Substitutions in an antibody Fv directed against a DUF3775 domain-containing protein

The target was a DUF3775 domain-containing protein from Chromatiaceae: MLHIRLEALCFIIAKAREFQAKEGVVIPESPENPSDDWAMQVLADHGNDYSVREIQDTLAEFNGRQRAELIALMWLGRGDYDIEEWEVAVDDALGDLSVRAAEYLLAHPMVSDYLEEGLIAHGYYCNE

The starting Fv was: VH: EVTLKESGPALVKPTQTLTLTCTFSGFSFSDEGVTLGWIRQPPGKALEWLANIHWKGYTSYNPSLKNRLTISKDTSKNQVVLTMTNMDPVDTATYYCARLRQRILAVWGQGTMVTVSS VL: DIQMTQSPSSLSASVGDRVTITCLASEDIIFELAWYQQKPGKAPKLLIYAADSLESGVPSRFSGSGSGTDYTLTISSLQPEDFATYYCQQVYRRPYTFGGGTKVEIK

Predicted starting complex, target first:
């Protein structure tokens, strides 16, 4: 049983997807350096990103259990846990990791897809 | 105070089954959020994670050893049991029980040395 | 499986020295890394979790840093009780693998 409203989950997924789409707009125009990371500022200004701030504000309203559930949803969608292991995943996410939830989640390039797959495993979909 | 103590045979012959018991105090499996794990360390070598057991009975195993390992609990005795089949001399190691916090091995037992030889 | 490569495998240092130990993960583990200290004949002891968070009761001379695949344990001023072997462990994905260890010796 999820203790987060579906509309809040779907909002977070949508905002994470918006943020990740900006990541795909990579810009170093001239690769004078053969390194594949010459101006990898694709995520450099994440603290000022509107989508990031909306996610942070939403998570600020969550209690520790709800933040842990969000992390556990990502882990479920990532394939680390089966749906039958839900309470294990939530227990593993409680505490220090849930305090850093926004930072942790947004560090995953595929977080929106993982959250959506985790939500589907619980039998829910984000509809319009 | 949380304590854990491993017990079992110090010597096992090749092909035999090893059974190790972790007896703990200062908490109970009836407490929510409790997970215990087993880790081993061959002499002079790195640590290797073996298995975890959750207070609701869910288990996870190192995939390279999954077919040889079984972890179980006895909540009334404050014990966790690890069984490892088909022992080989390469399995000679110190075996540790530990209490986890968010997949981190927060409190360790003293370990028990198991030697596998004929 | 995620491989953890620790360096150096051993080092010699004097009391008061600054010591740096490096752990390299074979893929991004997003700060899901712990550091442990193990003295001879003893069980490991947790020092650092989540890459940079100090465990309760651990002296402040220990610190962790890093991101992505590169992580570092630093002892700012080595003390006599710090001569031990140090291990990193990733807890990002099962199996939770350890580094090979770094032995810190006096001298």
């Amino acid at each position: 049983m999820l203790h987060i409203r579906l509309e809040a989950l779907c909002f977070i997924i949508a905002k994470a997807r918006e943020f990740q789409a900006k990541e795909g707009v990579v810009i170093p125009e001239s690769p004078e350096n053969p390194s594949d990371d010459w101006a990898m500022q694709v995520l450099a200004d994440h603290g000022n990103d509107y989508s990031v701030r909306e996610i942070q504000d939403t998570l600020a309203e969550f209690n520790g259990r709800q933040r842990a559930e969000l992390i556990a949803l990502m882990w479920l969608g990532r394939g680390d846990y089966d749906i039958e292991e839900w309470e294990v995943a939530v227990d593993d996410a409680l505490g220090d990791l849930s305090v850093r939830a926004a930072e942790y989640l947004l560090a995953h390039p595929m977080v929106s897809d993982y959250l959506e797959e985790g939500l589907i495993a619980h039998g829910y979909y984000c509809n319009e | 105070e949380v304590t854990l103590k491993e017990s079992g045979p110090a010597l096992v012959k090749p092909t035999q089954t090893l059974t190790l018991t972790c007896t703990f105090s200062g908490f109970s499996f009836s407490d929510e959020g409790v997970t215990l794990g087993w880790i081993r360390q061959p002499p002079g070598k790195a640590l290797e994670w073996l298995a975890n057991i959750h207070w609701k009975g869910y288990t996870s195993y190192n995939p390279s050893l999954k077919n040889r390992l079984t972890i179980s609990k006895d909540t009334s005795k404050n014990q966790v049991v690890l069984t490892m089949t088909n022992m080989d001399p390469v399995d000679t190691a110190t075996y540790y029980c530990a209490r986890l916090r968010q997949r981190i091995l927060a409190v360790w037992g003293q370990g028990t040395m198991v030697t596998v030889s004929s | 499986d995620i491989q953890m490569t620790q360096s150096p495998s051993s080092l010699s240092a004097s009391v008061g020295d600054r010591v740096t130990i490096t752990c390299l993960a074979s893929e991004d583990i997003i700060f899901e890394l712990a550091w442990y200290q193990q003295k001879p004949g003893k069980a490991p002891k947790l020092l650092i979790y989540a890459a940079d968070s100090l465990e309760s009761g651990v002296p402040s001379r220990f610190s962790g840093s890093g991101s992505g695949t590169d992580y570092t344990l630093t002892i700012s001023s080595l003390q006599p009780e710090d001569f031990a072997t140090y291990y990193c462990q990733q807890v990002y994905r099962r199996p939770y693998t350890f580094g090979g260890g770094t032995k810190v010796e006096i001298k």

The site was largely helical, combining an acidic stretch from Asp80 to Asp96, which included the nonpolar Val88, with Trp75, Arg78, Leu97, Arg100 and Tyr104. VH CDR-H2 lay against Val88 and Asp91, CDR-H3 reached Trp75 and Asp92, and the VL loops covered Tyr104 and Arg78. Antibody residues are prefixed VH or VL and numbered sequentially along each chain; unprefixed residues belong to the target. All structures and effects on binding were computed, not measured. Each mutant was compared with the parent, the best design at that point.

1. For VH Y58R, the model expected binding to fall sharply. In CDR-H2, the tyrosine had rested against Glu84 and Val88 and hydrogen-bonded to the Glu84 backbone. The mutant could not be placed reliably, suggesting that a flexible cation was a poor replacement for the ring, even among acidic residues.

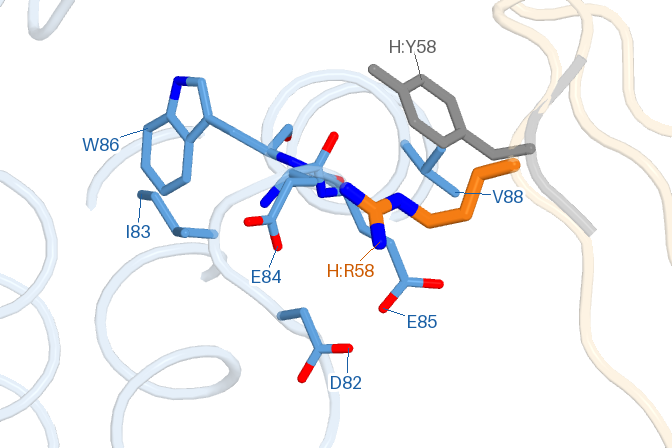
VH Y58R laid onto the parent's pose near Glu84 and Val88, with the old side chain gray, the new one orange and target residues blue. Here and below, any dashes link polar atoms that lie close in one sampled model; the description keeps to bonds found in a majority of the models.

2. The VH R103L substitution severely compromised predicted affinity. This CDR-H3 arginine had packed against Trp75 and Asp92, despite the like charge of Arg78 nearby. Leucine gave no dependable pose, perhaps because it lacked the reach and polar tip suited to this partly acidic surface.

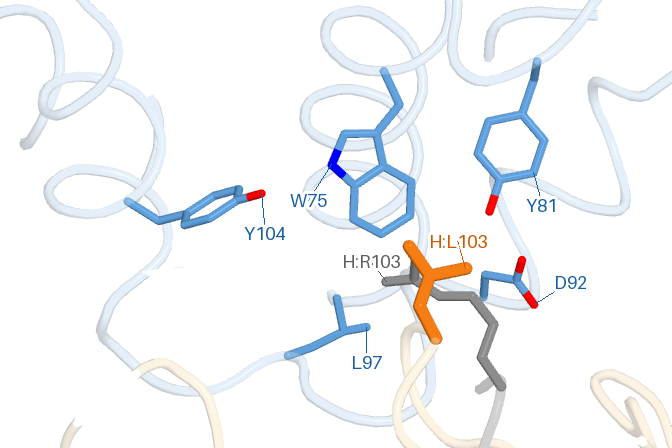
VH R103L with Trp75, Tyr81 and Asp92.

3. Introduced into CDR-L2, VL D52E was a predicted setback for binding. The aspartate had no consistent target contact in this parent, and the mutant's position was uncertain. The contacts did not explain the cost of one extra methylene.

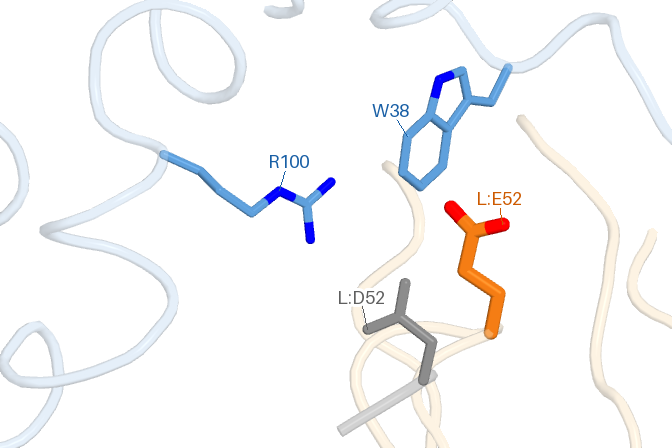
VL D52E near Trp38 and Arg100.

4. In silico, VH H54N lowered affinity greatly. The CDR-H2 histidine had lain against Val88 and hydrogen-bonded to Asp91, whereas the mutant yielded no convincing complex. Asparagine can also form hydrogen bonds, but probably could not reproduce the geometry and packing of the imidazole.

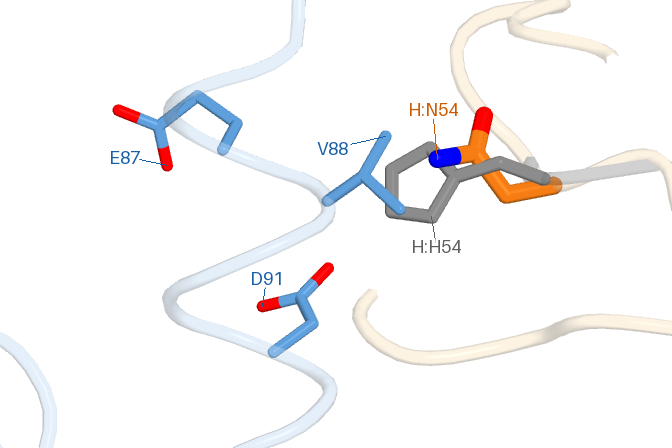
VH H54N laid onto the parent's pose beside Glu87, Val88 and Asp91.

5. For VH Y58F, the model expected binding to rise, and this mutant became the parent. Phenylalanine gave up the hydrogen bond to the Glu84 backbone but still packed against Glu84 and Val88. The ring therefore appeared to be the useful part of the tyrosine.

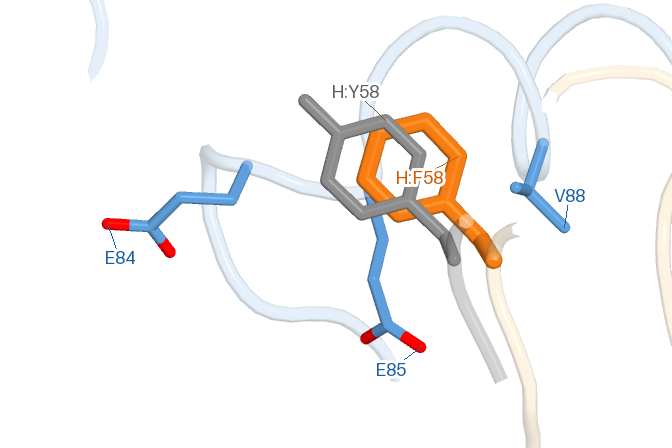
VH Y58F with Glu84, Glu85 and Val88.

6. The VL R93Y substitution badly compromised modelled affinity. The CDR-L3 arginine had lain along Arg78, despite their like charges, and formed a salt bridge with Asp80. Tyrosine cannot supply that charge pairing, which may be why no reliable pose emerged.

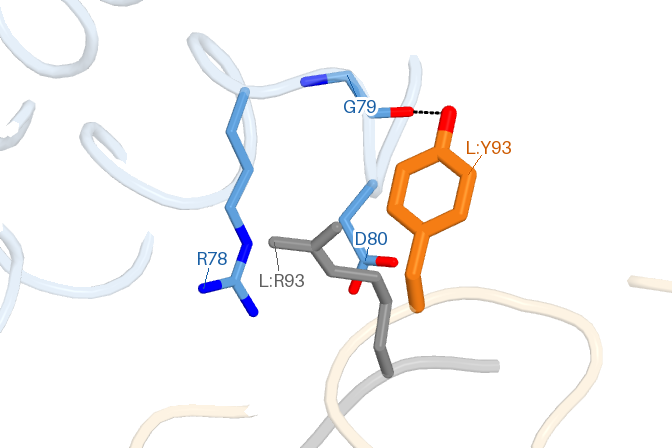
VL R93Y beside Arg78, Gly79 and Asp80.

7. Introduced into CDR-H3, VH Q102G was a predicted improvement and was carried forward. Glutamine had contacted Asp92 and Leu94 and hydrogen-bonded to the Leu94 backbone; glycine only grazed these residues and Asp91. Elsewhere, VH Arg101 gained a salt bridge with Asp96, and VL Ala50 a backbone hydrogen bond to Arg100. VL Tyr92 lost its backbone hydrogen bond to Arg78, and VL Arg94 its salt bridge with Glu85. Glycine may have let the loop settle more favorably.

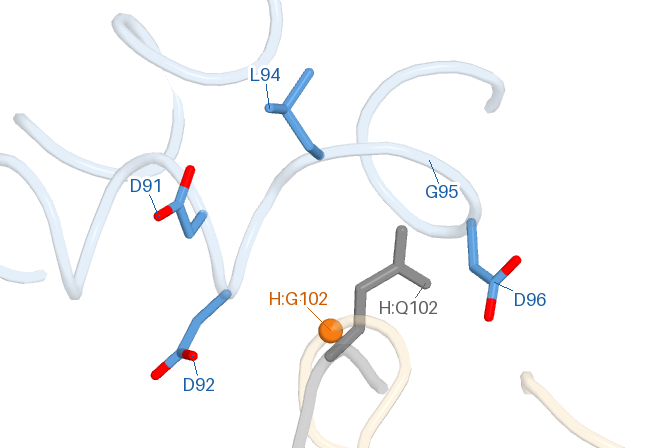
VH Q102G with Asp92, Leu94 and Asp96.

8. In silico, VH I104R left affinity about unchanged, and it was not retained. Where isoleucine had brushed Asp96, arginine formed a salt bridge with it and hydrogen-bonded to the Gly95 backbone. The pose shifted: VH Arg103 gained contacts with Asp80 and Tyr81, and VL Tyr92 regained its bond to Arg78. However, VH Arg101 lost Asp96, and VL Phe31 no longer packed against Arg100 and Tyr104. Gains and losses apparently cancelled.

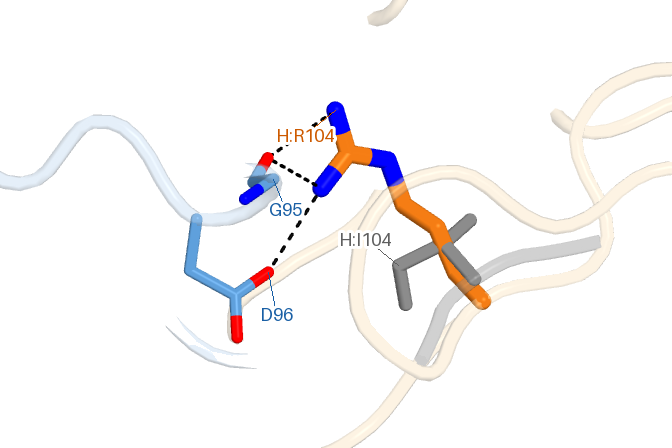
VH I104R beside Gly95 and Asp96.

9. For VH G33K, the model expected binding to fall. The CDR-H1 glycine had made only glancing contact with Asp91. Lysine found no lasting partner, and VH His54 lost its packing against Glu87, so the added side chain may have disturbed the neighboring loop.

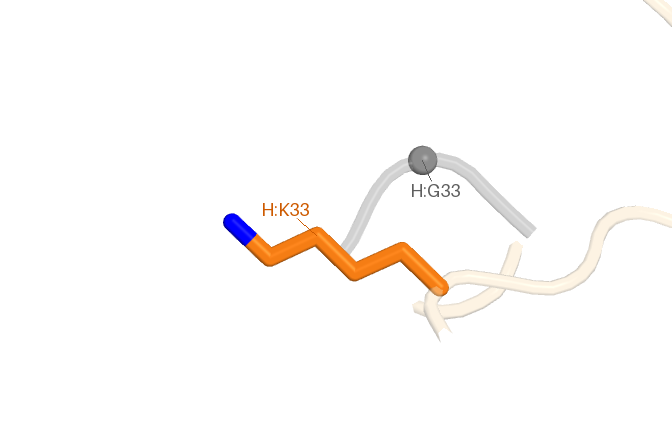
VH G33K, with the parent laid onto the mutant's pose and no target residue close enough to draw.

10. The VL E32F substitution strongly compromised predicted affinity. The CDR-L1 glutamate had packed against Leu97 and Tyr104 and hydrogen-bonded to the latter. Phenylalanine lost the bond, kept the packing and also reached Trp75, while VL Phe31 gained contact with Leu97. VL Arg93, however, no longer lay against Arg78. A rigid, bulky ring may have fitted poorly despite the added contacts.

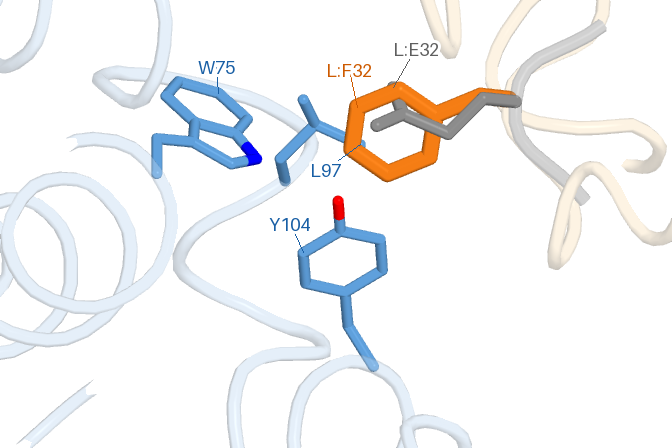
VL E32F with Trp75, Leu97 and Tyr104.

11. Introduced into CDR-L3, VL R94K was predicted to be neutral, and the parent was kept. Arginine had skimmed several residues, including Asp80, Tyr81 and Glu85, whereas lysine skimmed only Tyr81. The pose moved, and VL Tyr92 lost its packing against His108. So loosely engaged a position seemed to accept either cation.

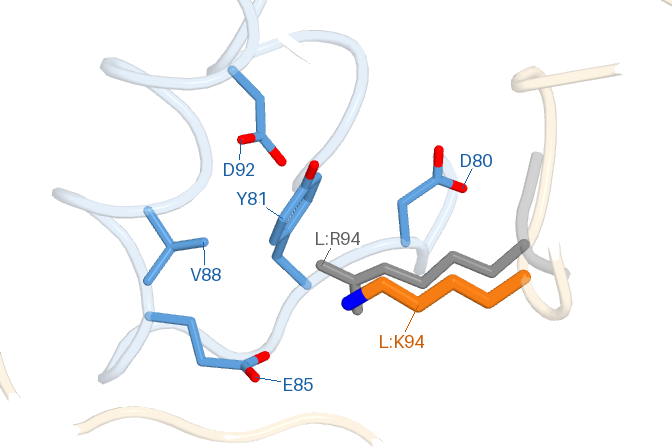
VL R94K near Asp80, Tyr81 and Glu85.

12. In silico, VH K56N together with VL E32M raised affinity, and both passed into the parent. The CDR-H2 lysine had packed against Glu87, whereas asparagine touched Glu87 and Val88 only lightly. Methionine kept the glutamate's packing against Leu97 and Tyr104 without its hydrogen bond, and VL Phe31 gained contact with Leu97. A flexible, uncharged chain plausibly suited this hydrophobic patch, but neither substitution was tested alone, so neither could be credited.

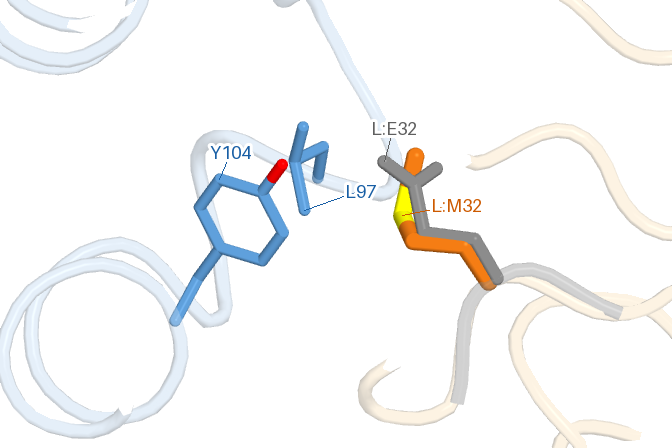
VL E32M beside Leu97 and Tyr104, with the parent laid onto the mutant's pose.

13. For VH W55R, the model expected binding to hold, and the tryptophan was kept. Its hydrogen bond from CDR-H2 to Asp91 became a salt bridge in the mutant. Either donor apparently satisfied the carboxylate, with no net benefit from the charge.

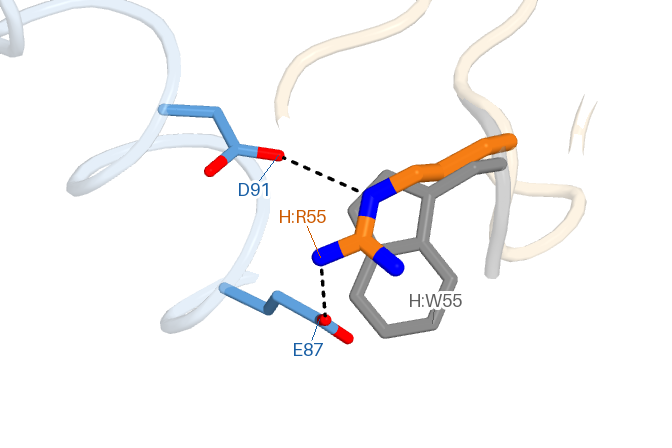
VH W55R with Glu87 and Asp91.

14. The VL F31Y substitution compromised computed affinity. The CDR-L1 phenylalanine had nestled against Leu97, Arg100, Glu103 and Tyr104. Tyrosine added a hydrogen bond to Glu103 but lost the packing against Leu97 and Tyr104, suggesting that the hydroxyl drew the ring away from more valuable hydrophobic contacts.

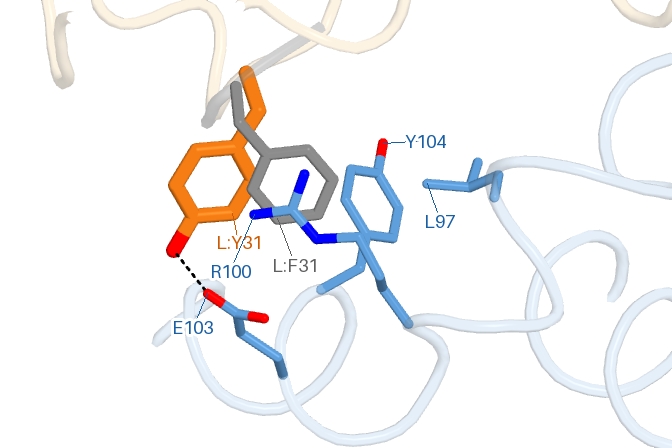
VL F31Y among Leu97, Arg100, Glu103 and Tyr104.

15. Introduced together, VH R103F and VL Y92F were a large predicted setback. VH Phe103 still packed against Trp75 and Asp92 but lacked the arginine's hydrogen bond to Tyr81 and salt bridge with Asp92. VL Phe92 lost the tyrosine's hydrogen bonds to Arg78 and His108 and only brushed Tyr104 and His108, where the tyrosine had packed. VL Arg93 also came off Arg78, while VH Trp55 gained packing against Asp91. The lost polar contacts were a likely cause, although each substitution's share was unresolved.

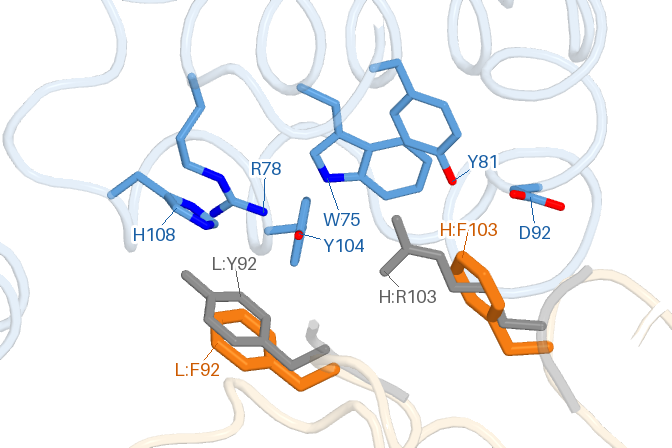
VH R103F and VL Y92F with Trp75, Arg78, Tyr81, Asp92, Tyr104 and His108.

16. In silico, VH F58V with VL D28K lowered affinity steeply. Valine reached only Val88, where the ring had also covered Glu84 and Glu85. In CDR-L1, aspartate had grazed Met40, and lysine made no consistent contact. The pose shifted, and VH Trp55 lost its hydrogen bond to Asp91. Removal of the ring was a plausible cause, but its effect was not isolated.

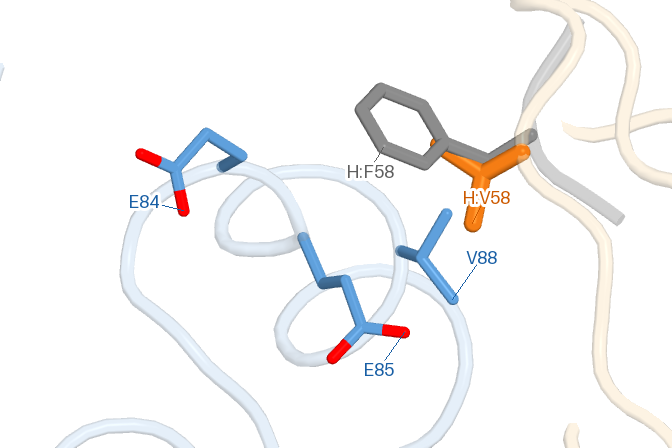
VH F58V with Glu84, Glu85 and Val88.

17. For VH H54F, the model expected binding to fall. Histidine had packed against Glu87, Val88 and Asp91 and hydrogen-bonded to Asp91; phenylalanine kept only Val88. VH Trp55 gained packing against Glu87 but lost its own bond to Asp91. Taken with VH H54N, this suggested that the position needed both a ring and a hydrogen-bonding group.

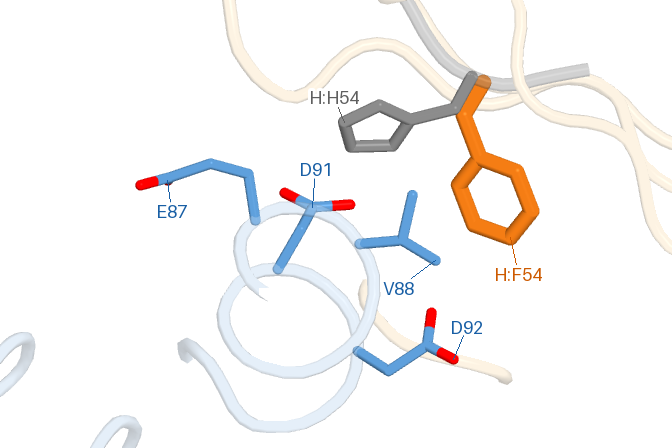
VH H54F with Glu87, Val88 and Asp91.

The best design carried VH K56N, VH Y58F, VH Q102G and VL E32M. Its interface was confidently modelled, and its predicted binding was far better than that of the starting Fv: VH: EVTLKESGPALVKPTQTLTLTCTFSGFSFSDEGVTLGWIRQPPGKALEWLANIHWNGFTSYNPSLKNRLTISKDTSKNQVVLTMTNMDPVDTATYYCARLRGRILAVWGQGTMVTVSS VL: DIQMTQSPSSLSASVGDRVTITCLASEDIIFMLAWYQQKPGKAPKLLIYAADSLESGVPSRFSGSGSGTDYTLTISSLQPEDFATYYCQQVYRRPYTFGGGTKVEIK

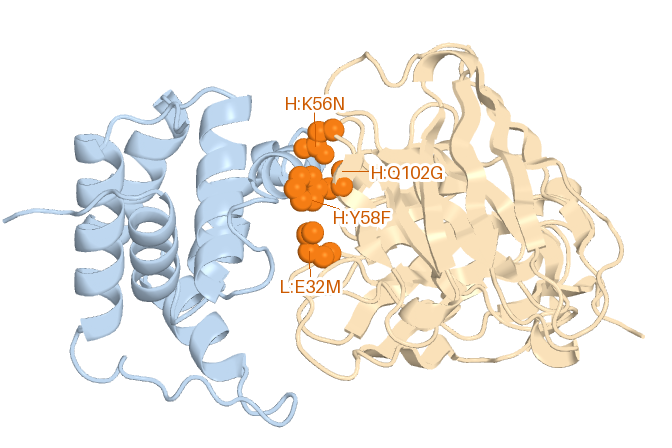
The final complex, with the target pale blue, the Fv pale orange and side chains that differ from the start as orange spheres.

Overall, the predictions favored a binder that covered the target's nonpolar patches while pairing with its carboxylates. In CDR-H2, this meant the ring of VH Phe58 over Glu84 and Val88, the imidazole of VH His54 at Asp91, and a second donor to Asp91, tryptophan or arginine, at VH position 55. In CDR-H3, it meant VH Gly102 between VH Arg101 and VH Arg103, which paired with Asp96 and Asp92, respectively. The patch around Leu97 and Tyr104 was covered by VL Ile30, VL Phe31 and the flexible VL Met32, the last tested only alongside VH Asn56. Polar contacts came from VL Tyr92 at Arg78 and His108, VL Arg94 at Glu85 and VL Asp52 at Arg100, with arginine preferred to tyrosine at VL position 93.

The predictions disfavored removing the ring at VH position 58, replacing VH His54, making VH Arg103 hydrophobic, lengthening VL Asp52 and putting lysine at VH position 33. They also disfavored a hydroxyl on VL Phe31 and a bulky ring at VL position 32. New hydrogen bonds and salt bridges were not expected to help when they merely displaced equally useful contacts.